Nanobody loop replacements against a Bacillus cereus group minor capsid protein

The target is a minor capsid protein from the Bacillus cereus group, possibly one domain of it: MIEVIDYLMNHIKTKLSSTIVYAPIKVDTLEIGTVSSPKKSIALRLIPSPSGAQYLEGELINRSFQLLTKSPNQKEALASCEAITKELRKLTKGQQPQINNELKITIFEVYVEPAFVEITEAKEYIYTAMFRAEILEN

The starting nanobody, numbered sequentially along the chain, is: QVQLVESGGGLVQPGGSLRLSCVASGFNLRFFDMNWFRQAPGKEREFVAGVDWFGGPTYYADSVKGRFTVSRDDAKNTVYLQMNSLKPEDTGVYYCKRDKQPGIDELWGQGTQVTVSS

Co-folded model of the target and the binder:
Amino acid sequence: MIEVIDYLMNHIKTKLSSTIVYAPIKVDTLEIGTVSSPKKSIALRLIPSPSGAQYLEGELINRSFQLLTKSPNQKEALASCEAITKELRKLTKGQQPQINNELKITIFEVYVEPAFVEITEAKEYIYTAMFRAEILEN
Amino acid sequence: QVQLVESGGGLVQPGGSLRLSCVASGFNLRFFDMNWFRQAPGKEREFVAGVDWFGGPTYYADSVKGRFTVSRDDAKNTVYLQMNSLKPEDTGVYYCKRDKQPGIDELWGQGTQVTVSS
Repeated sequence: MIEVIDYLMNHIKTKLSSTIVYAPIKVDTLEIGTVSSPKKSIALRLIPSPSGAQYLEGELINRSFQLLTKSPNQKEALASCEAITKELRKLTKGQQPQINNELKITIFEVYVEPAFVEITEAKEYIYTAMFRAEILEN
Repeated sequence: QVQLVESGGGLVQPGGSLRLSCVASGFNLRFFDMNWFRQAPGKEREFVAGVDWFGGPTYYADSVKGRFTVSRDDAKNTVYLQMNSLKPEDTGVYYCKRDKQPGIDELWGQGTQVTVSS
């Protein structure tokens, strides 16, 4: 499913300004900061899906994703999480994205709205949102 | 400023009950798997019970299964351990642990003492 993650990261970067997407979007992990060197970081990771290995005619695949935004500036982390969530909420409202010859995103919905996670020892604020996707594989 | 604070330990007779609480501050508990560990003097910390995030399953060490119940109240940012039918072998310091996530470190509480003796 790396192709789906790459598509989502590219879509976010293309649709949103560098003020909102204030750091490279990493796969799976946030960059670790220290008290003397706090970090700005954005990550998108695959998380467990409720349906597991659901088998449907047409090879429909269920996947869930977590967005994490981290910044020493609380408003920056929250605004990024909210704006990315708002953009991704629209992903399948019009045309369903065709990722490649084999993969299409048929449903993409917000599962957990932007919410606070923690303040690190480096005084970095972490927010998260979570998404549920249905993907048609041909 | 992230921390876990355990409470509810004490001295209890065999067959008694205790309820431990673990209050989280500085972070949102709902996004983490949470565990209880215990340590008797001169022994390594051992797993006791755990509860996964988002209504996930609970897990128990064989030695406590059927006697202990782990639960969480994410609205109160708190994890509980209900300990029934306590035995002298349950004596030790009980620790609450937040499991790590990629880019977010694990966290341990300071512990609360449980002593089961007549």

The site is a patch of strands bordered by loops. Aromatic side chains from the binder's CDR1 and CDR2 cover target V112, V117 and M130, while CDR3 reaches target T29, R45, E118 and I126. All structures and outcomes here are computed predictions that have not been checked by experiment. Each design is compared with the baseline, meaning the best design so far.

F32Y/Q101D is expected to hurt badly. In the baseline, F32 rests on target V117 and Q101 hydrogen-bonds to target R45. Aspartate might seem a natural partner for arginine, but this design has no reliable bound pose.

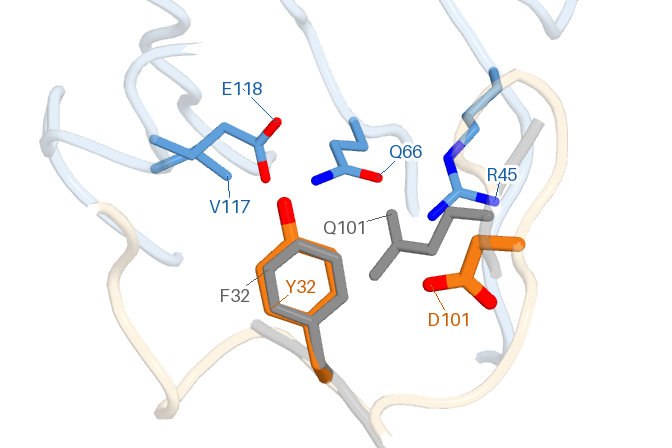
F32Y/Q101D overlaid on the baseline pose, with old side chains gray, new ones orange, and target R45, V117 and E118 blue. Here and below, any dashes link polar atoms that lie close in one sampled model; a bond that most other predictions lack is treated as absent in the text.

F27P/G103L is expected to hurt, and its placement is uncertain. Binder F27 lies against target E118, and the G103 backbone hydrogen-bonds to target T29. Adding proline and removing glycine both restrict the backbone, which may distort these loops.

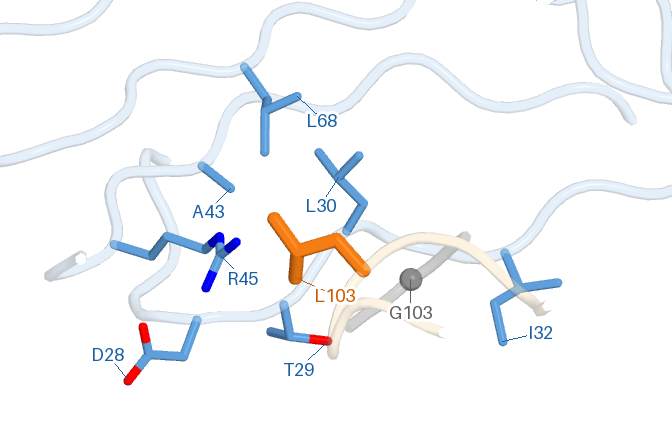
G103L beside target T29, L30 and I32.

F27Y/F31M/R98T/I104L is expected to hurt a great deal, leaving no dependable pose. It removes the F31 ring from target A115, V117, T128 and M130, and the R98 charge that pairs with target E118. Either loss could outweigh the two more conservative replacements.

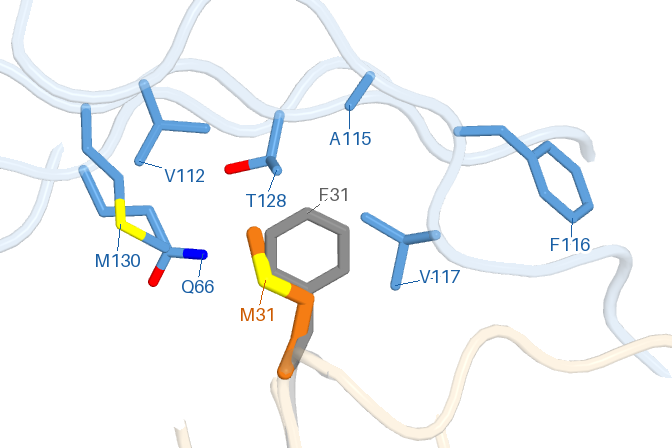
F31M overlaid on the baseline pose near target A115, V117, T128 and M130.

With F27L/N28D/F54H/R98D, the prediction is again that the replacements hurt severely. Binder N28 normally hydrogen-bonds to the backbone of target F116 and V117. No convincing complex emerges, perhaps because two new negative charges approach target E118, one replacing its salt-bridge partner.

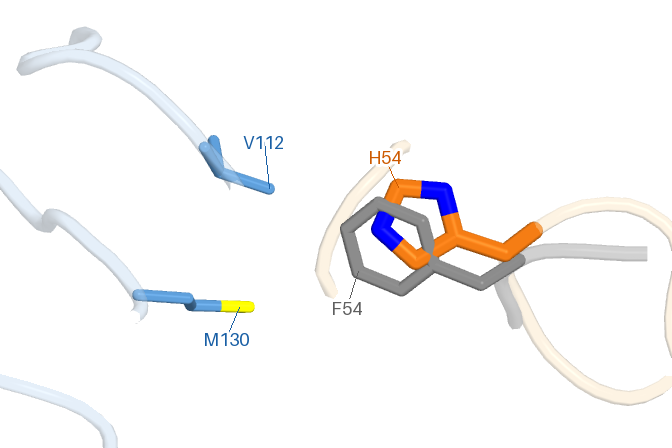
F54H overlaid on the baseline pose near target V112 and M130.

N28R/F54R/P102G/G103L is expected to hurt heavily, and the binder cannot be placed reliably. Long, charged arginines replace a compact hydrogen-bonding residue and a ring lying on target V112 and M130. The proline against target T29 and R45 also goes, so several causes are plausible.

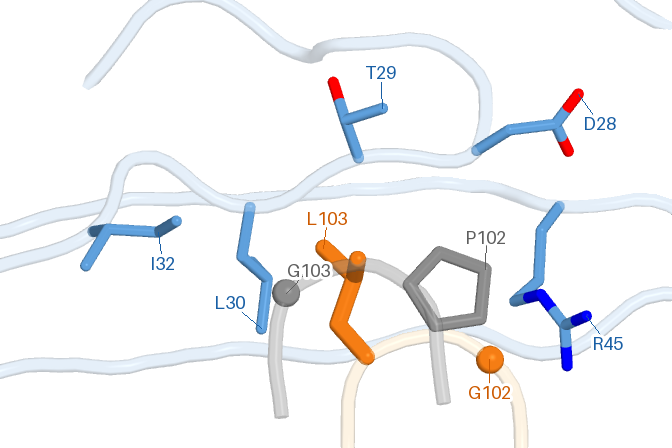
P102G/G103L near target T29, L30 and R45.

Swapping two rings for branched chains, F32L/F54I, is expected to hurt sharply. Both positions stay hydrophobic, yet the pose becomes uncertain. Shape may matter where F32 meets target V117 or F54 meets target V112 and M130, but the pair cannot separate them.

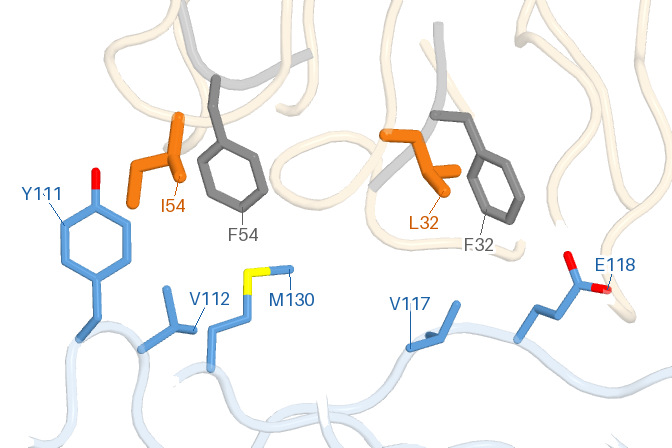
F32L/F54I near target V112, V117 and M130.

G26P/N28D is expected to hurt greatly and gives no trustworthy pose. Binder G26 only grazes the target, though proline could bend its loop. Aspartate lacks the amide donor that N28 probably offers to the backbone of target F116.

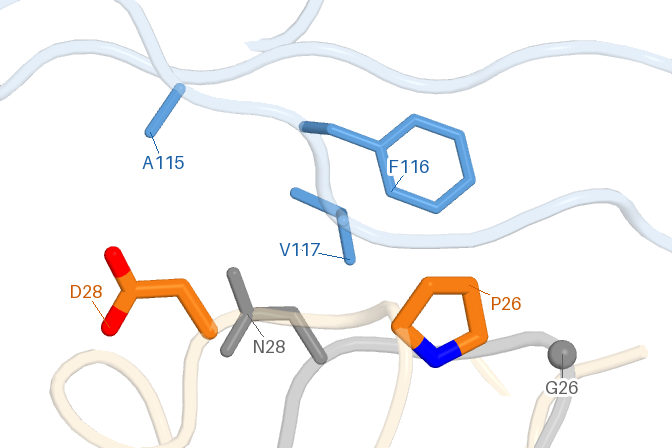
G26P/N28D beside target A115, F116 and V117.

N28S/R98T/P102K/G103A is also expected to hurt badly, with no settled placement. It shortens binder N28, removes the salt bridge to target E118 and alters the turn against target T29, plausibly weakening several anchors together.

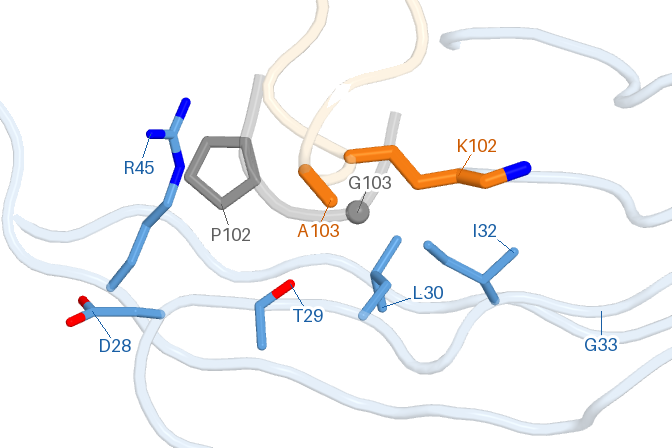
P102K/G103A overlaid on the baseline pose near target D28, T29 and R45.

G26Q/D52K/F54I/D105P is expected to help and becomes the baseline. Binder position 54 moves from target V112 and M130 to I47 and P48, a nonpolar loop surface suited to isoleucine. Binder Q26 remains peripheral, and neither 52 nor 105 makes steady contact before or after. Removing two aspartates could matter through charge or loop shape, so I54, which also appeared in F32L/F54I, cannot take sole credit.

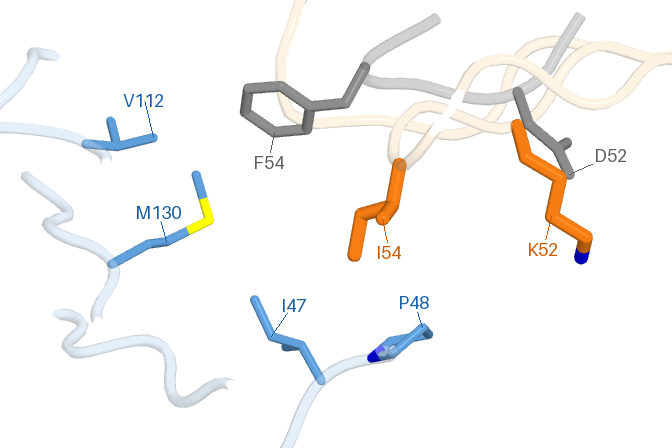
F54I/D52K with target I47, P48, V112 and M130.

W53M/P102L is expected to make little difference, so the baseline stays. Binder M53 keeps the contact with target M130, while L102 keeps target T29 and trades R45 for D28. Binder I54 shifts from target I47 and P48 to M130. These exchanges may roughly balance.

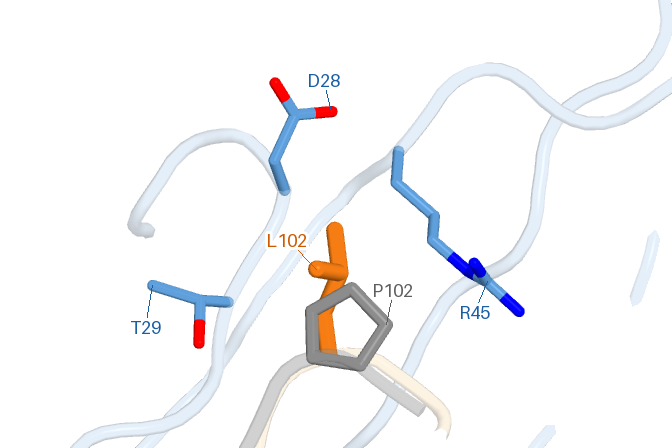
P102L near target D28, T29 and R45.

F27L/N28S/R30G/G103D is expected to hurt severely, and no reliable pose remains. Binder R30 loses the side chain that lies on target V112, and serine may not reach target F116 as N28 does. Aspartate could also strain the glycine turn beside target T29.

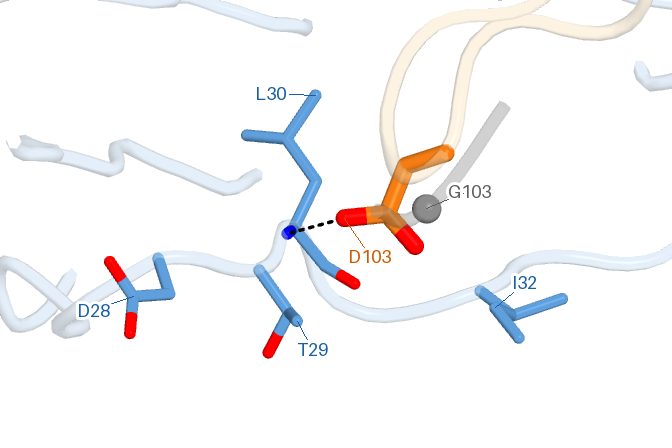
G103D beside target D28, T29, L30 and I32.

The CDR1 pair R30L/F31M is expected to hurt. Leucine gives up arginine's contact with target V112 and only brushes M130. Where F31 spans target V112, A115, V117, T128 and M130, methionine reaches L68 and V117. Binder N28 also stops packing against target V117. A broad ring seems to cover this surface better than a flexible chain.

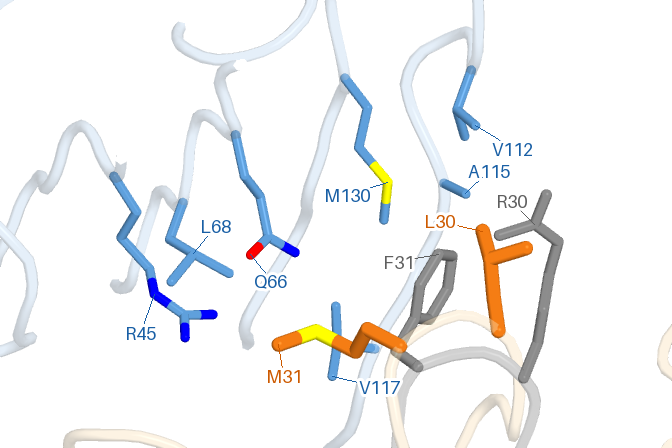
R30L/F31M near target L68, V112, V117 and M130.

Q26G/P102A is expected to help greatly, and both replacements carry forward. Restored binder G26 skims the target just as glutamine does. Binder A102 stays against target R45 and gains a backbone-to-backbone hydrogen bond with target L30, while its packing on target T29 and the G103 bond to that residue are lost. Alanine has the backbone NH that proline lacks, a plausible explanation. Leucine has one too and did not make this bond, so small size may also matter.

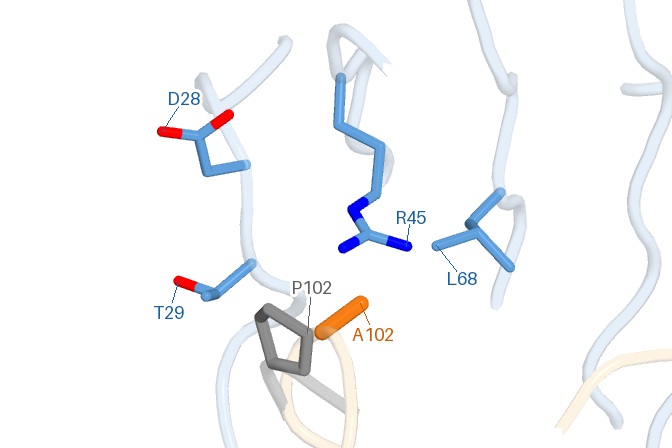
P102A near target D28, T29, R45 and L68.

F27G/Q101T is expected to help, making it the new baseline. Threonine preserves the hydrogen bond to target R45 with a shorter side chain. Glycine gives up the ring's packing on target E118, binder Q1 gains contact with target E121, and F31 loses target V112. These contacts do not clearly explain the gain.

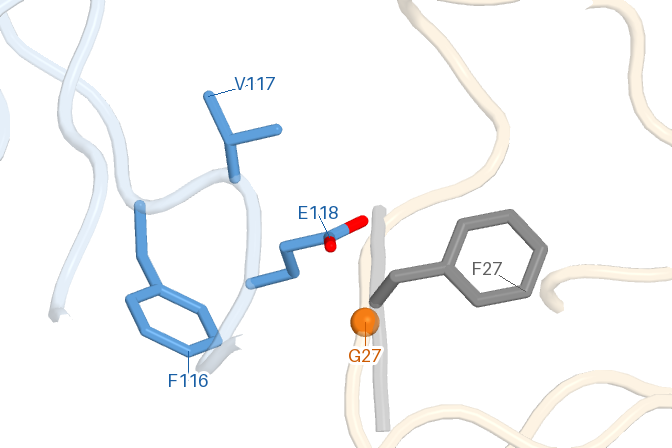
F27G beside target F116, V117 and E118.

G26R/G103Y is expected to hurt a great deal. Binder R26 hardly meets the target, while Y103 lies against target L30, L68 and I126, where glycine made only glancing contacts nearby. Binder F31 and I104 gain contacts too, but Q1 leaves target E121 and I54 moves from target I47 and P48 to M130. The added bulk may shift the whole binder unfavorably.

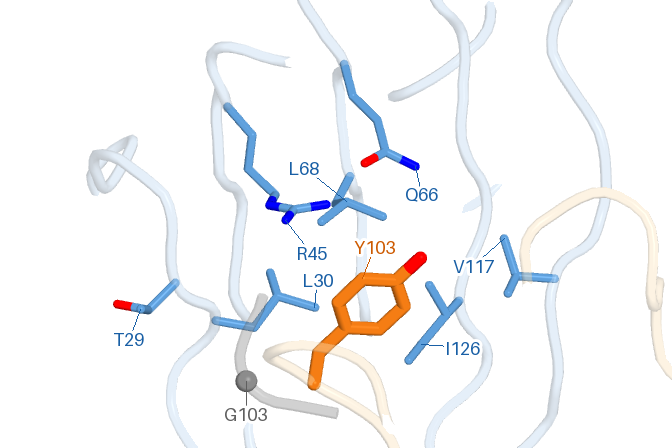
G103Y among target L30, L68 and I126.

For W53T/T101W, the expectation is that the pair hurts badly. Binder W53 covers target I47 and M130, whereas threonine makes no steady contact, and I54 again slips toward target M130. Binder W101 rests on target R45, Q66 and L68 but loses the hydrogen bond to R45. The new packing apparently fails to compensate.

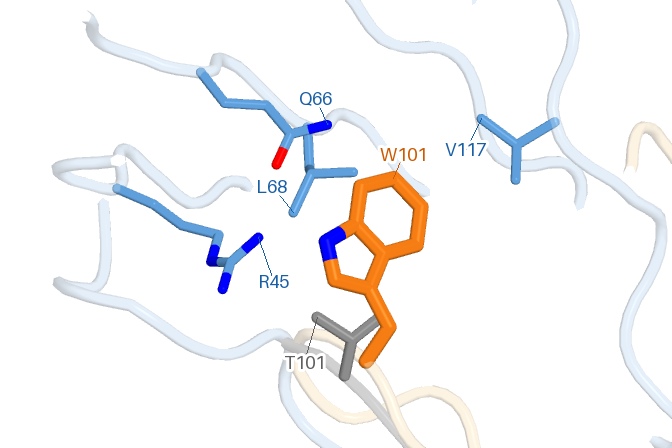
T101W near target R45, Q66 and L68.

A102N/I104Y is expected to hurt sharply. Asparagine touches target T29 but loses alanine's backbone bond to target L30 and its contact with R45. Tyrosine keeps isoleucine's contact with target I126 and adds L30, L68, V117 and E118. Either larger side chain could be pushing CDR3 out of position.

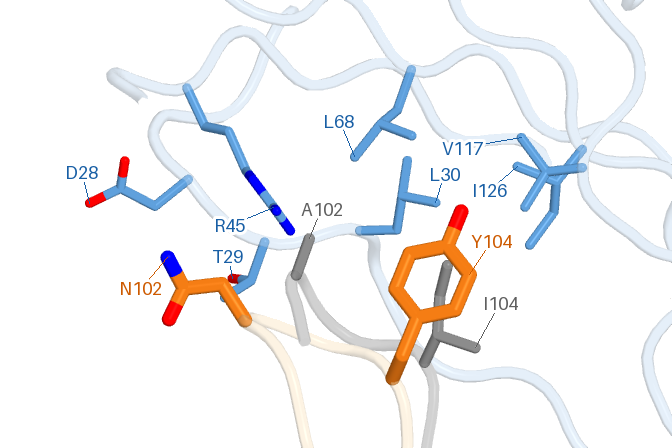
A102N/I104Y near target T29, L30, R45 and I126.

The best design overall carries F27G/D52K/F54I/Q101T/P102A/D105P. Together these are expected to help greatly relative to the start, and the interface is modelled with confidence. Its sequence is: QVQLVESGGGLVQPGGSLRLSCVASGGNLRFFDMNWFRQAPGKEREFVAGVKWIGGPTYYADSVKGRFTVSRDDAKNTVYLQMNSLKPEDTGVYYCKRDKTAGIPELWGQGTQVTVSS

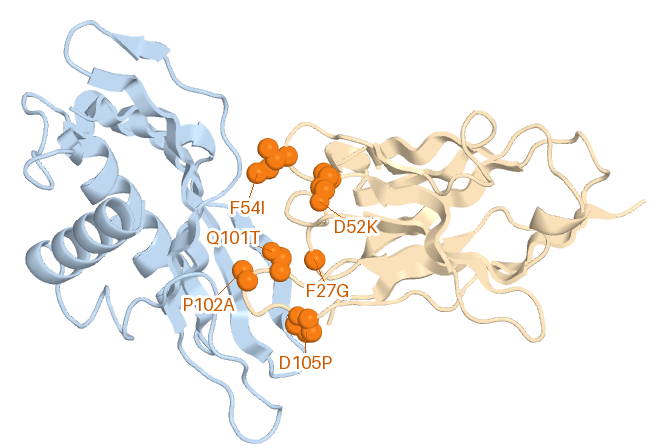
The final complex, with the target pale blue, the binder pale orange and side chains that differ from the start as orange spheres.

The predictions favor a binder that pairs with the backbone of target F116 and V117 through N28, covers V117 with the rings of F31 and F32, and meets target E118 with the positive charge of R98. In CDR2 they favor a sizeable hydrophobic residue at 53 against target M130, with I54 on target I47 and P48. In CDR3 they favor a neutral hydrogen-bonding residue at 101 for target R45, alanine at 102 with its backbone bonded to target L30, glycine at 103, and isoleucine at 104 against target I126.

They disfavor replacing binder N28 or R98, stripping the rings at 31 and 32, and crowding the CDR3 tip with large aromatics, even when that adds contacts. Because the replacements all come in groups, each of these single-position preferences remains an inference.